The binder covers a patch of short strands and loops on TrmO, a tRNA methyltransferase from Bacillota, where acidic side chains mingle with aromatic and aliphatic ones. It is an antibody Fv with heavy (HC) and light (LC) chains. Structures and effects on binding all come from computation, not measurement.

Target sequence: MKLVQIGCVHSPYKEKKDAPRQGKLKDTVSQIEIFDEYLSAMQRLSDLTHIIVLYWGDRADRSITMSPTPFDSEPIGVFASRSPNRPNPIAFCVCEIVAIKNNIIEVKNLDALDSSPVLDIKAYAAAIDAYPEAQRKGRGVHG

Starting design: VH: EVQLVESGGVLVKPGGSLKLSCAASGFTFEDYSMSWVRQTPEKRLEWVATIIPGIDITYYTDDVKGRFTVSRDNARNNLFLQMSHLRSEDTGIYYCSRGKNSRRMDFWGRGTTLTVSS VL: DIQMTQSPTSLSVSVGETVTITCRISENIFNALAWYQQKEGKSPQLLVYAADKLADGVPSRFSGSGSGTQYSLKINSLQSEDFGNYYCQHNKPNSRTFGGGTKVEIK

Backbone model:
Amino acid sequence: MKLVQIGCVHSPYKEKKDAPRQGKLKDTVSQIEIFDEYLSAMQRLSDLTHIIVLYWGDRADRSITMSPTPFDSEPIGVFASRSPNRPNPIAFCVCEIVAIKNNIIEVKNLDALDSSPVLDIKAYAAAIDAYPEAQRKGRGVHG
Amino acid sequence: EVQLVESGGVLVKPGGSLKLSCAASGFTFEDYSMSWVRQTPEKRLEWVATIIPGIDITYYTDDVKGRFTVSRDNARNNLFLQMSHLRSEDTGIYYCSRGKNSRRMDFWGRGTTLTVSS
Amino acid sequence: DIQMTQSPTSLSVSVGETVTITCRISENIFNALAWYQQKEGKSPQLLVYAADKLADGVPSRFSGSGSGTQYSLKINSLQSEDFGNYYCQHNKPNSRTFGGGTKVEIK
Repeated sequence: MKLVQIGCVHSPYKEKKDAPRQGKLKDTVSQIEIFDEYLSAMQRLSDLTHIIVLYWGDRADRSITMSPTPFDSEPIGVFASRSPNRPNPIAFCVCEIVAIKNNIIEVKNLDALDSSPVLDIKAYAAAIDAYPEAQRKGRGVHG
Repeated sequence: EVQLVESGGVLVKPGGSLKLSCAASGFTFEDYSMSWVRQTPEKRLEWVATIIPGIDITYYTDDVKGRFTVSRDNARNNLFLQMSHLRSEDTGIYYCSRGKNSRRMDFWGRGTTLTVSS
Repeated sequence: DIQMTQSPTSLSVSVGETVTITCRISENIFNALAWYQQKEGKSPQLLVYAADKLADGVPSRFSGSGSGTQYSLKINSLQSEDFGNYYCQHNKPNSRTFGGGTKVEIK
């Protein structure tokens, strides 16, 4: 199985320490560059307000299978979390399209570090993708 | 025909400043990423700076950050590299290159030679 | 920082031989690797991009391969005009690192 990179991220987040907390992501615009052999895959992307961006966390520690939690003393398996450190650091981010300029998609809410490889883009469809009732059993999650 | 012609390379003393230019023709300049790459006397290739088309975001290798500035004039098809606080290790042949995207440099100019020496 | 190791540093070969040059990178780069040829006194020229795609006008005796952390350039039946220096390059917007180069010279 061979993944190909379809694009790359240009963002102000140069290192992990520069990435803002969740709330601050809403104020920052990032650019997704799509490589020229995939430009036809962008047809009608302008019809969408939101997309799913799958990108590679190339700064991740891939040896990690357990992560601490902010809410209790027991570590959690990385598959039960959104930890960036995991065996295959495929990151999932729902982004709002601000503008499309040739091969550049300008987005809000992308949490990717600068130069992150983009693996795939899918339409976000709220009727299919949204589960606002979802929660962890036994407690609510805040931020 | 695609052409990239670098100019401005001279002998400069350490601590000096210099601006390199690259005149482009034969393609739609504003659609391409433009880069500066230098070749040391030991024949190593070192990427220096890139400016991304349309959005004009700039990237620099670490050892030139704060000293070098890449810029472009799309109306006149020119790429520039403003250099300051030059060091002996900045000596080399400076090439201008273009790229359709961030994965390749598909055309290179002939280079202009910078020597930083006392 | 991405570490790149290009090998061998030099080759002495005869016309007609097959040459393989290897580039190893410290992390997965998803085929974002290019190969360049530089003949003496000339500027570099693109041979291969995206690991295995031949640039326009490059003879089919050149081929690129590899994935993940290891990539190769192969020259089948080397011709006299193929002598020179060869460089691999990893391409990210903020890190465009070249390998140390391989000198291919006549035996």

Numbering is sequential along each chain, and residues without HC or LC belong to the target.

## Tryptophan and proline

What do HC Tyr59 to Trp and HC Arg103 to Pro do? The tyrosine lies against His10 and Asp114, hydrogen bonding to both, while the arginine touches Phe35 and forms salt bridges with Asp36 and Glu37. The pair is predicted to be very harmful. No reliable placement emerges, perhaps because tryptophan lacks the hydroxyl or proline constrains the loop.

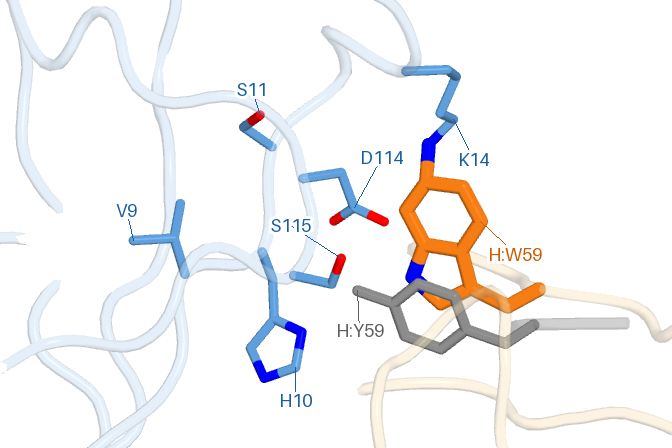
HC Tyr59 to Trp near His10 and Asp114, with the old side chain gray, the new one orange and target residues blue. The close-ups each come from a single predicted structure, whose polar contacts are dashed; the discussion ignores those that don't recur across predictions.

## Around the rim

How about HC Ile55 to Leu, HC Lys100 to Tyr and LC Asp52 to Gln? The isoleucine touches Gln31; the others have no lasting contacts. The set is predicted to be harmless. The leucine also reaches Val29 and the tyrosine meets Asp36, while HC Arg103 loses its bridge to Asp36. The running best stays.

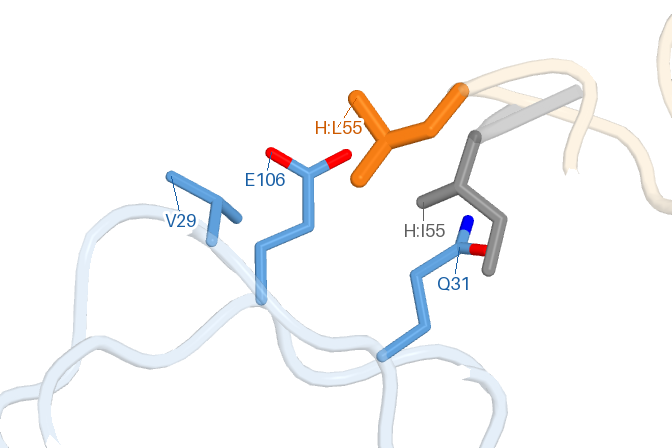
HC Ile55 to Leu near Val29 and Gln31, with the old binder overlaid on the new pose.

## An amide beside Glu33

What follows from HC Ser102 to Asn? The serine hydrogen bonds to Glu33 through both backbone and side chain. The variant comes out level in the prediction and is not kept. Asparagine loses the backbone bond but still bonds to Glu33 and rests against it, apparently a fair trade.

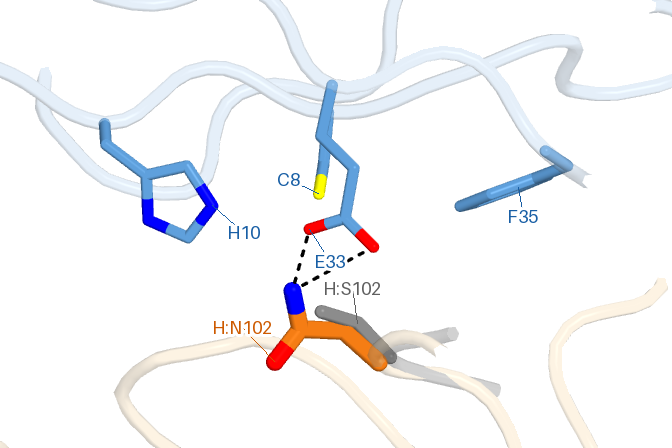
HC Ser102 to Asn beside Glu33.

## Polar exchanges

What if HC Ser102 to Asn comes with HC Tyr59 to Gln and HC Arg104 to Lys? The old residues engage Glu33, the His10 and Asp114 pair, and Asp36, respectively. The result is a large predicted loss, with no dependable pose. Since the asparagine is tolerated alone, suspicion falls on losing the tyrosine ring or the arginine's guanidinium group.

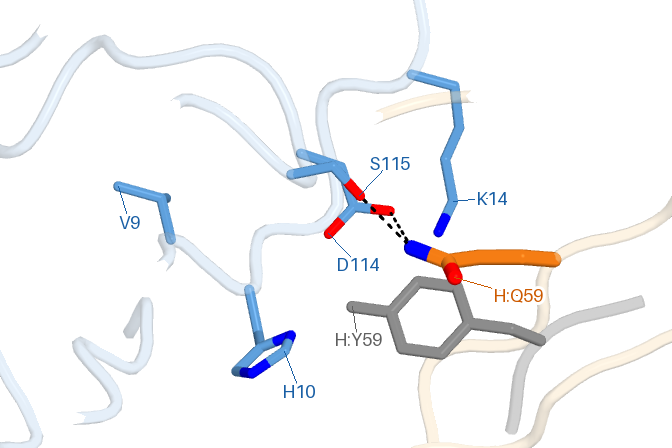
HC Tyr59 to Gln near His10 and Asp114.

## Small hydroxyl side chains

How do LC Asn31 to Ser, LC Lys92 to Thr and LC Asn94 to Ser fare? LC Asn31 grazes Lys2, LC Lys92 pairs with Asp58 near Arg59, and LC Asn94 hydrogen bonds to Ser115. The variant falls far behind in the prediction. Its placement is uncertain, but shorter side chains may miss these partners, and threonine cannot form the salt bridge.

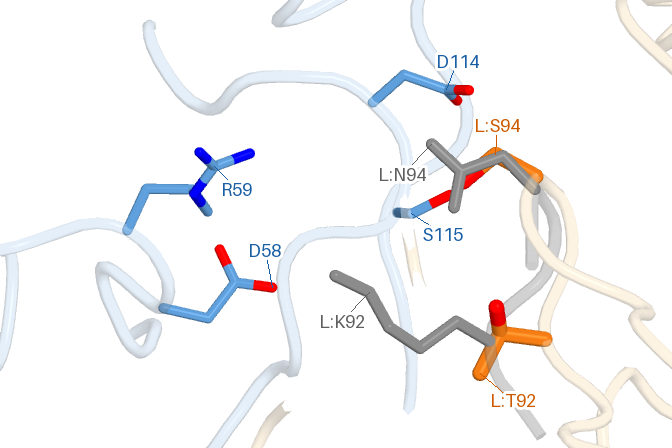
LC Asn94 to Ser and LC Lys92 to Thr near Asp58, Arg59 and Ser115.

## Histidine and tyrosine

Where do HC Tyr59 to His and HC Arg103 to Tyr lead? The originals contact His10 and Asp114, and Phe35 through Glu37, respectively. The pair is predicted to be harmful, and the model cannot settle on a pose. Histidine may be too short to replace tyrosine, though the other substitution could be responsible.

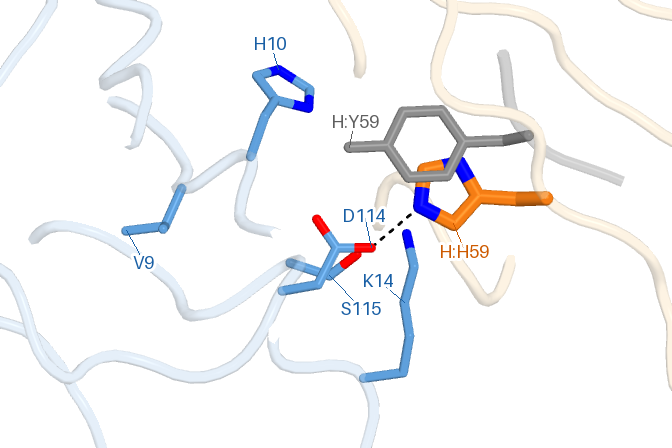
HC Tyr59 to His near His10 and Asp114.

## Positive charge in CDR-L1

What happens with LC Phe30 to Arg and LC Ala32 to Lys? The phenylalanine sits against Leu3, Trp56 and Leu119, and the alanine brushes Gln5. A large predicted loss follows, without a trustworthy pose. Long, charged side chains probably suit this hydrophobic patch poorly.

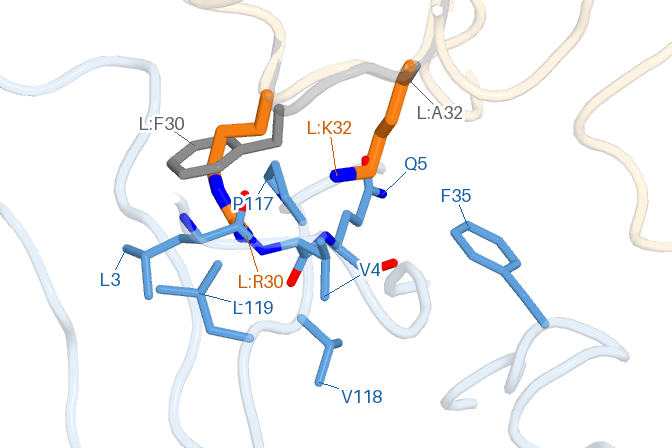
LC Phe30 to Arg and LC Ala32 to Lys near Leu3, Gln5 and Leu119, overlaid on the earlier pose.

## Glycine in CDR-H3

What does HC Arg103 to Gly do alone? It removes the side chain touching Phe35 and bridging to Asp36 and Glu37. This is predicted to be helpful and becomes the running best. Glycine only skims Phe35, but HC Lys100 now pairs with Asp36 and HC Asn101 bonds to Glu37. Extra room or flexibility may let these neighbors take over.

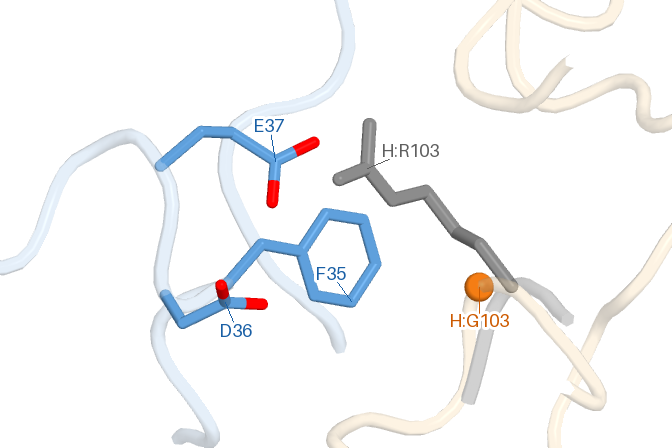
HC Arg103 to Gly beside Phe35, Asp36 and Glu37.

## Methionine for a ring

How does LC Phe30 to Met compare? In the running best, the phenylalanine touches Leu3, Val4, Gln5, Trp56 and Leu119, with a backbone hydrogen bond to Gln5. Methionine comes out behind in the prediction. It touches only Leu3 and Pro117, suggesting that this flexible chain fills the patch less well.

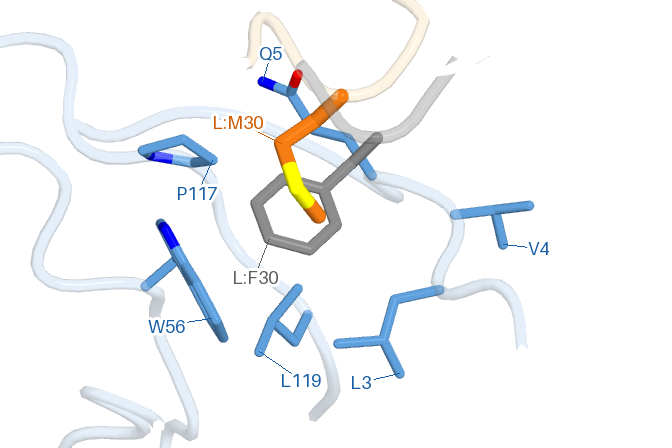
LC Phe30 to Met near Leu3, Trp56 and Pro117.

## Opposite charges

What about HC Pro53 to Lys with HC Asn101 to Asp? The proline has no persistent contact; the asparagine rests on Phe35 and bonds to Asp36 and Glu37. The pair brings a predicted gain, and both are carried forward. The lysine hydrogen bonds to the target's Asn103, and the aspartate to the Asp36 backbone. These bonds may offset a like charge near Glu37 and the loss of HC Arg104's bridge to Asp36.

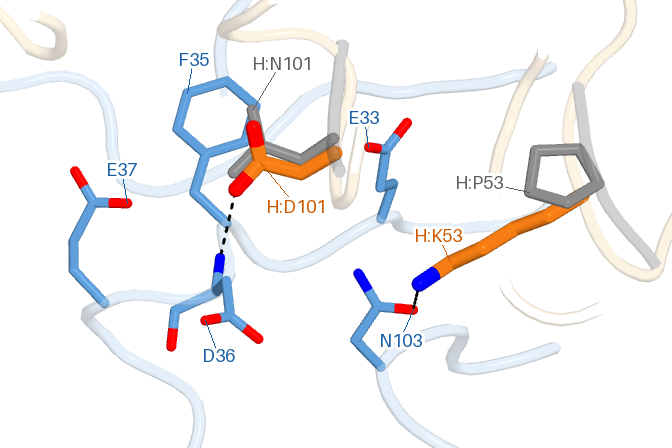
HC Asn101 to Asp and HC Pro53 to Lys, with target Asp36, Glu37 and Asn103.

## Across both chains

What comes of HC Gly103 to Ser, LC Phe30 to Leu and LC Tyr49 to Phe? The glycine skims Phe35, the phenylalanine covers the Leu3 and Trp56 patch, and the tyrosine grazes Glu37. The trio comes out ahead in the prediction and becomes the running best. Serine now rests on Phe35, leucine on Leu3, Trp56 and Pro117, and LC Phe49 on Glu37, while LC Asn31 bonds to the Gln5 backbone. A snugger fit is plausible, though no single substitution can take the credit.

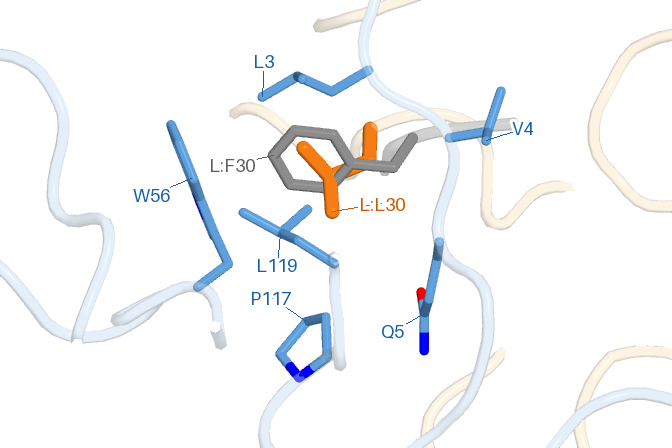
LC Phe30 to Leu near Leu3, Trp56 and Pro117.

## Moving rings around

What results from HC Tyr59 to Leu, LC Leu30 to His and LC Ala32 to Tyr? The tyrosine bonds to His10 and Asp114, the leucine occupies the hydrophobic patch, and the alanine brushes Gln5. The combination is predicted to be very harmful and yields no credible pose. Lost hydrogen bonds, added polarity or crowding could each contribute.

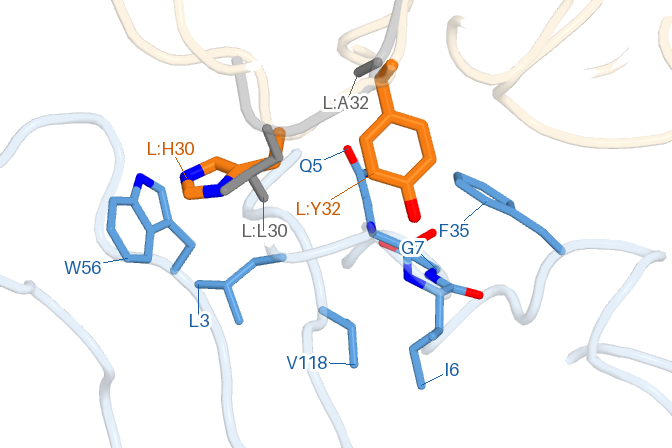
LC Leu30 to His and LC Ala32 to Tyr near Leu3, Gln5 and Trp56, overlaid on the earlier pose.

## One carbon shorter

Does HC Ile57 to Val matter? The isoleucine only glances off His10 and Gln31. The substitution is predicted to be harmless and is not kept. Valine makes no steady contact, so this position probably contributes little.

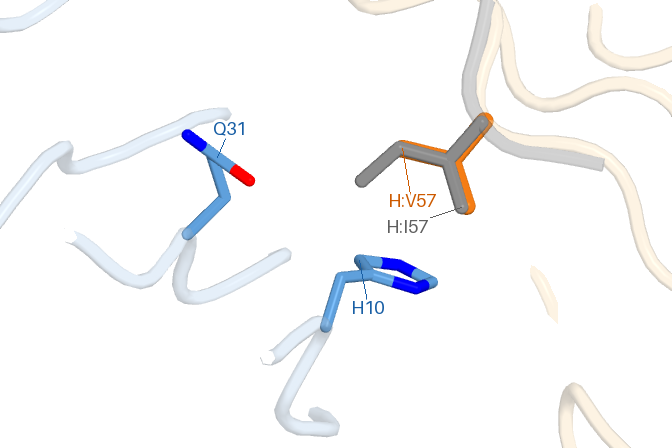
HC Ile57 to Val near His10 and Gln31.

## Methionine and aspartate

How do LC Leu30 to Met and LC Asn94 to Asp perform? The leucine touches Leu3, Trp56 and Pro117, and the asparagine bonds to Ser115. The outcome is a predicted loss. Methionine trades Pro117 for Leu119 and gains a backbone bond to Gln5, while LC Asn31 loses its own. Aspartate keeps Ser115 and pairs with Arg59, but nearby Asp114 may repel it.

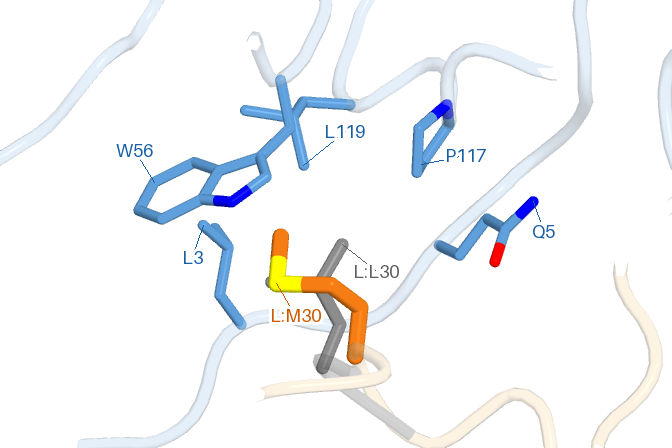
LC Leu30 to Met near Leu3, Trp56 and Leu119.

## Rings in CDR-H3

What do HC Ser102 to His and HC Ser103 to Phe bring? The first serine bonds to Glu33 and the second rests on Phe35. This variant lands far behind in the prediction. Both rings touch Phe35, histidine bonds to Glu37 and phenylalanine reaches Cys8, but the Glu33 bonds and HC Arg104's bridge to Glu37 vanish. The bulk probably displaces the loop.

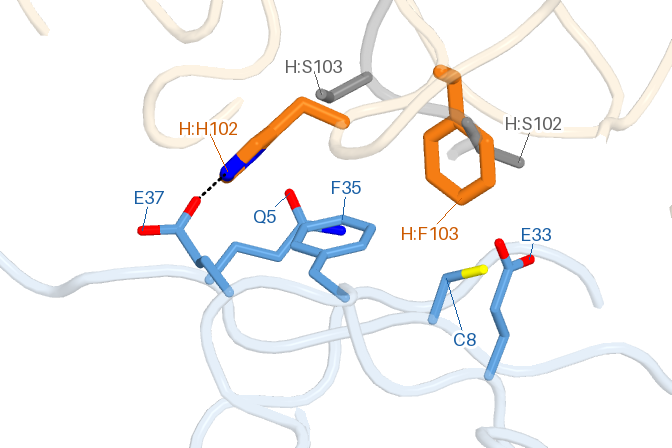
HC Ser102 to His and HC Ser103 to Phe near Glu33, Phe35 and Glu37, with the old binder overlaid on the new pose.

## Earlier residues revisited

What if HC Asp101 to Asn and LC Leu30 to Phe restore the originals? The aspartate bonds to the Asp36 backbone near Glu33 and Glu37, and the leucine touches Leu3, Trp56 and Pro117. Reverting is predicted to be harmful. Both regain their former contacts, but LC Asn31 loses its Gln5 bond. The contacts explain little, though at least one newer residue seems to matter.

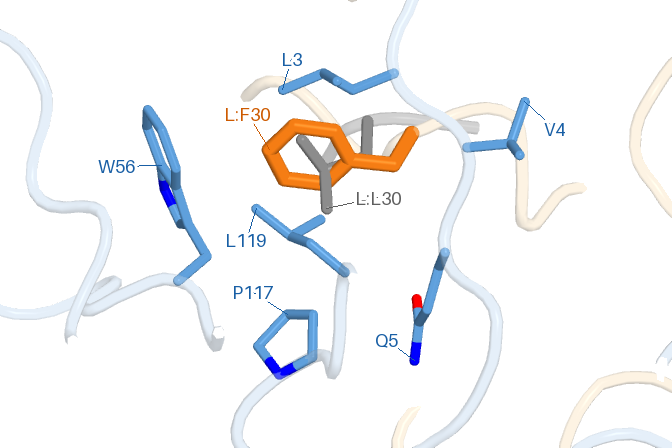
LC Leu30 to Phe near Leu3, Gln5 and Trp56.

## What the target favors

The overall best carries HC Lys53, HC Asp101, HC Ser103, LC Leu30 and LC Phe49. It comes out far ahead of the start in the prediction, with a confidently modelled interface.

Final design: VH: EVQLVESGGVLVKPGGSLKLSCAASGFTFEDYSMSWVRQTPEKRLEWVATIIKGIDITYYTDDVKGRFTVSRDNARNNLFLQMSHLRSEDTGIYYCSRGKDSSRMDFWGRGTTLTVSS VL: DIQMTQSPTSLSVSVGETVTITCRISENILNALAWYQQKEGKSPQLLVFAADKLADGVPSRFSGSGSGTQYSLKINSLQSEDFGNYYCQHNKPNSRTFGGGTKVEIK

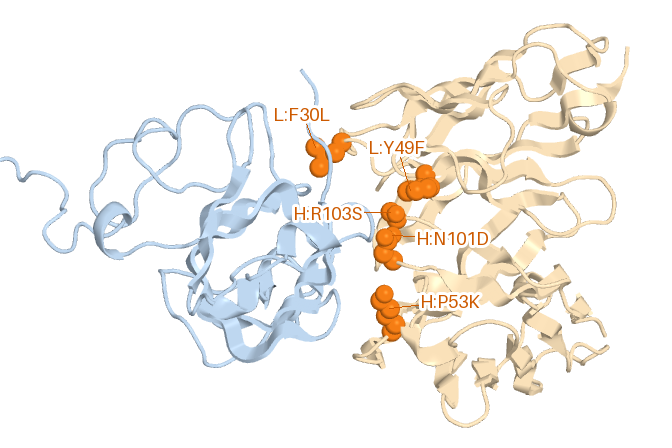
The final complex, with the target pale blue, the binder pale orange and changed side chains as orange spheres.

The predictions favor keeping HC Tyr59 against His10 and Asp114, LC Lys92 against Asp58, and LC Asn94 against Ser115. Every variant replacing them falls behind, though always alongside other substitutions.

Along Glu33 to Glu37, they favor a compact hydrogen bonder at HC 102, a small residue at HC 103, and HC Arg104 as a salt bridge partner. HC Asp101 is accommodated despite its acidic neighbors. The Leu3 and Trp56 patch appears to prefer leucine or phenylalanine at LC 30, with a small residue at LC 32.

The predictions argue against methionine at LC 30, charged or polar replacements around that patch, and paired rings at HC 102 and 103.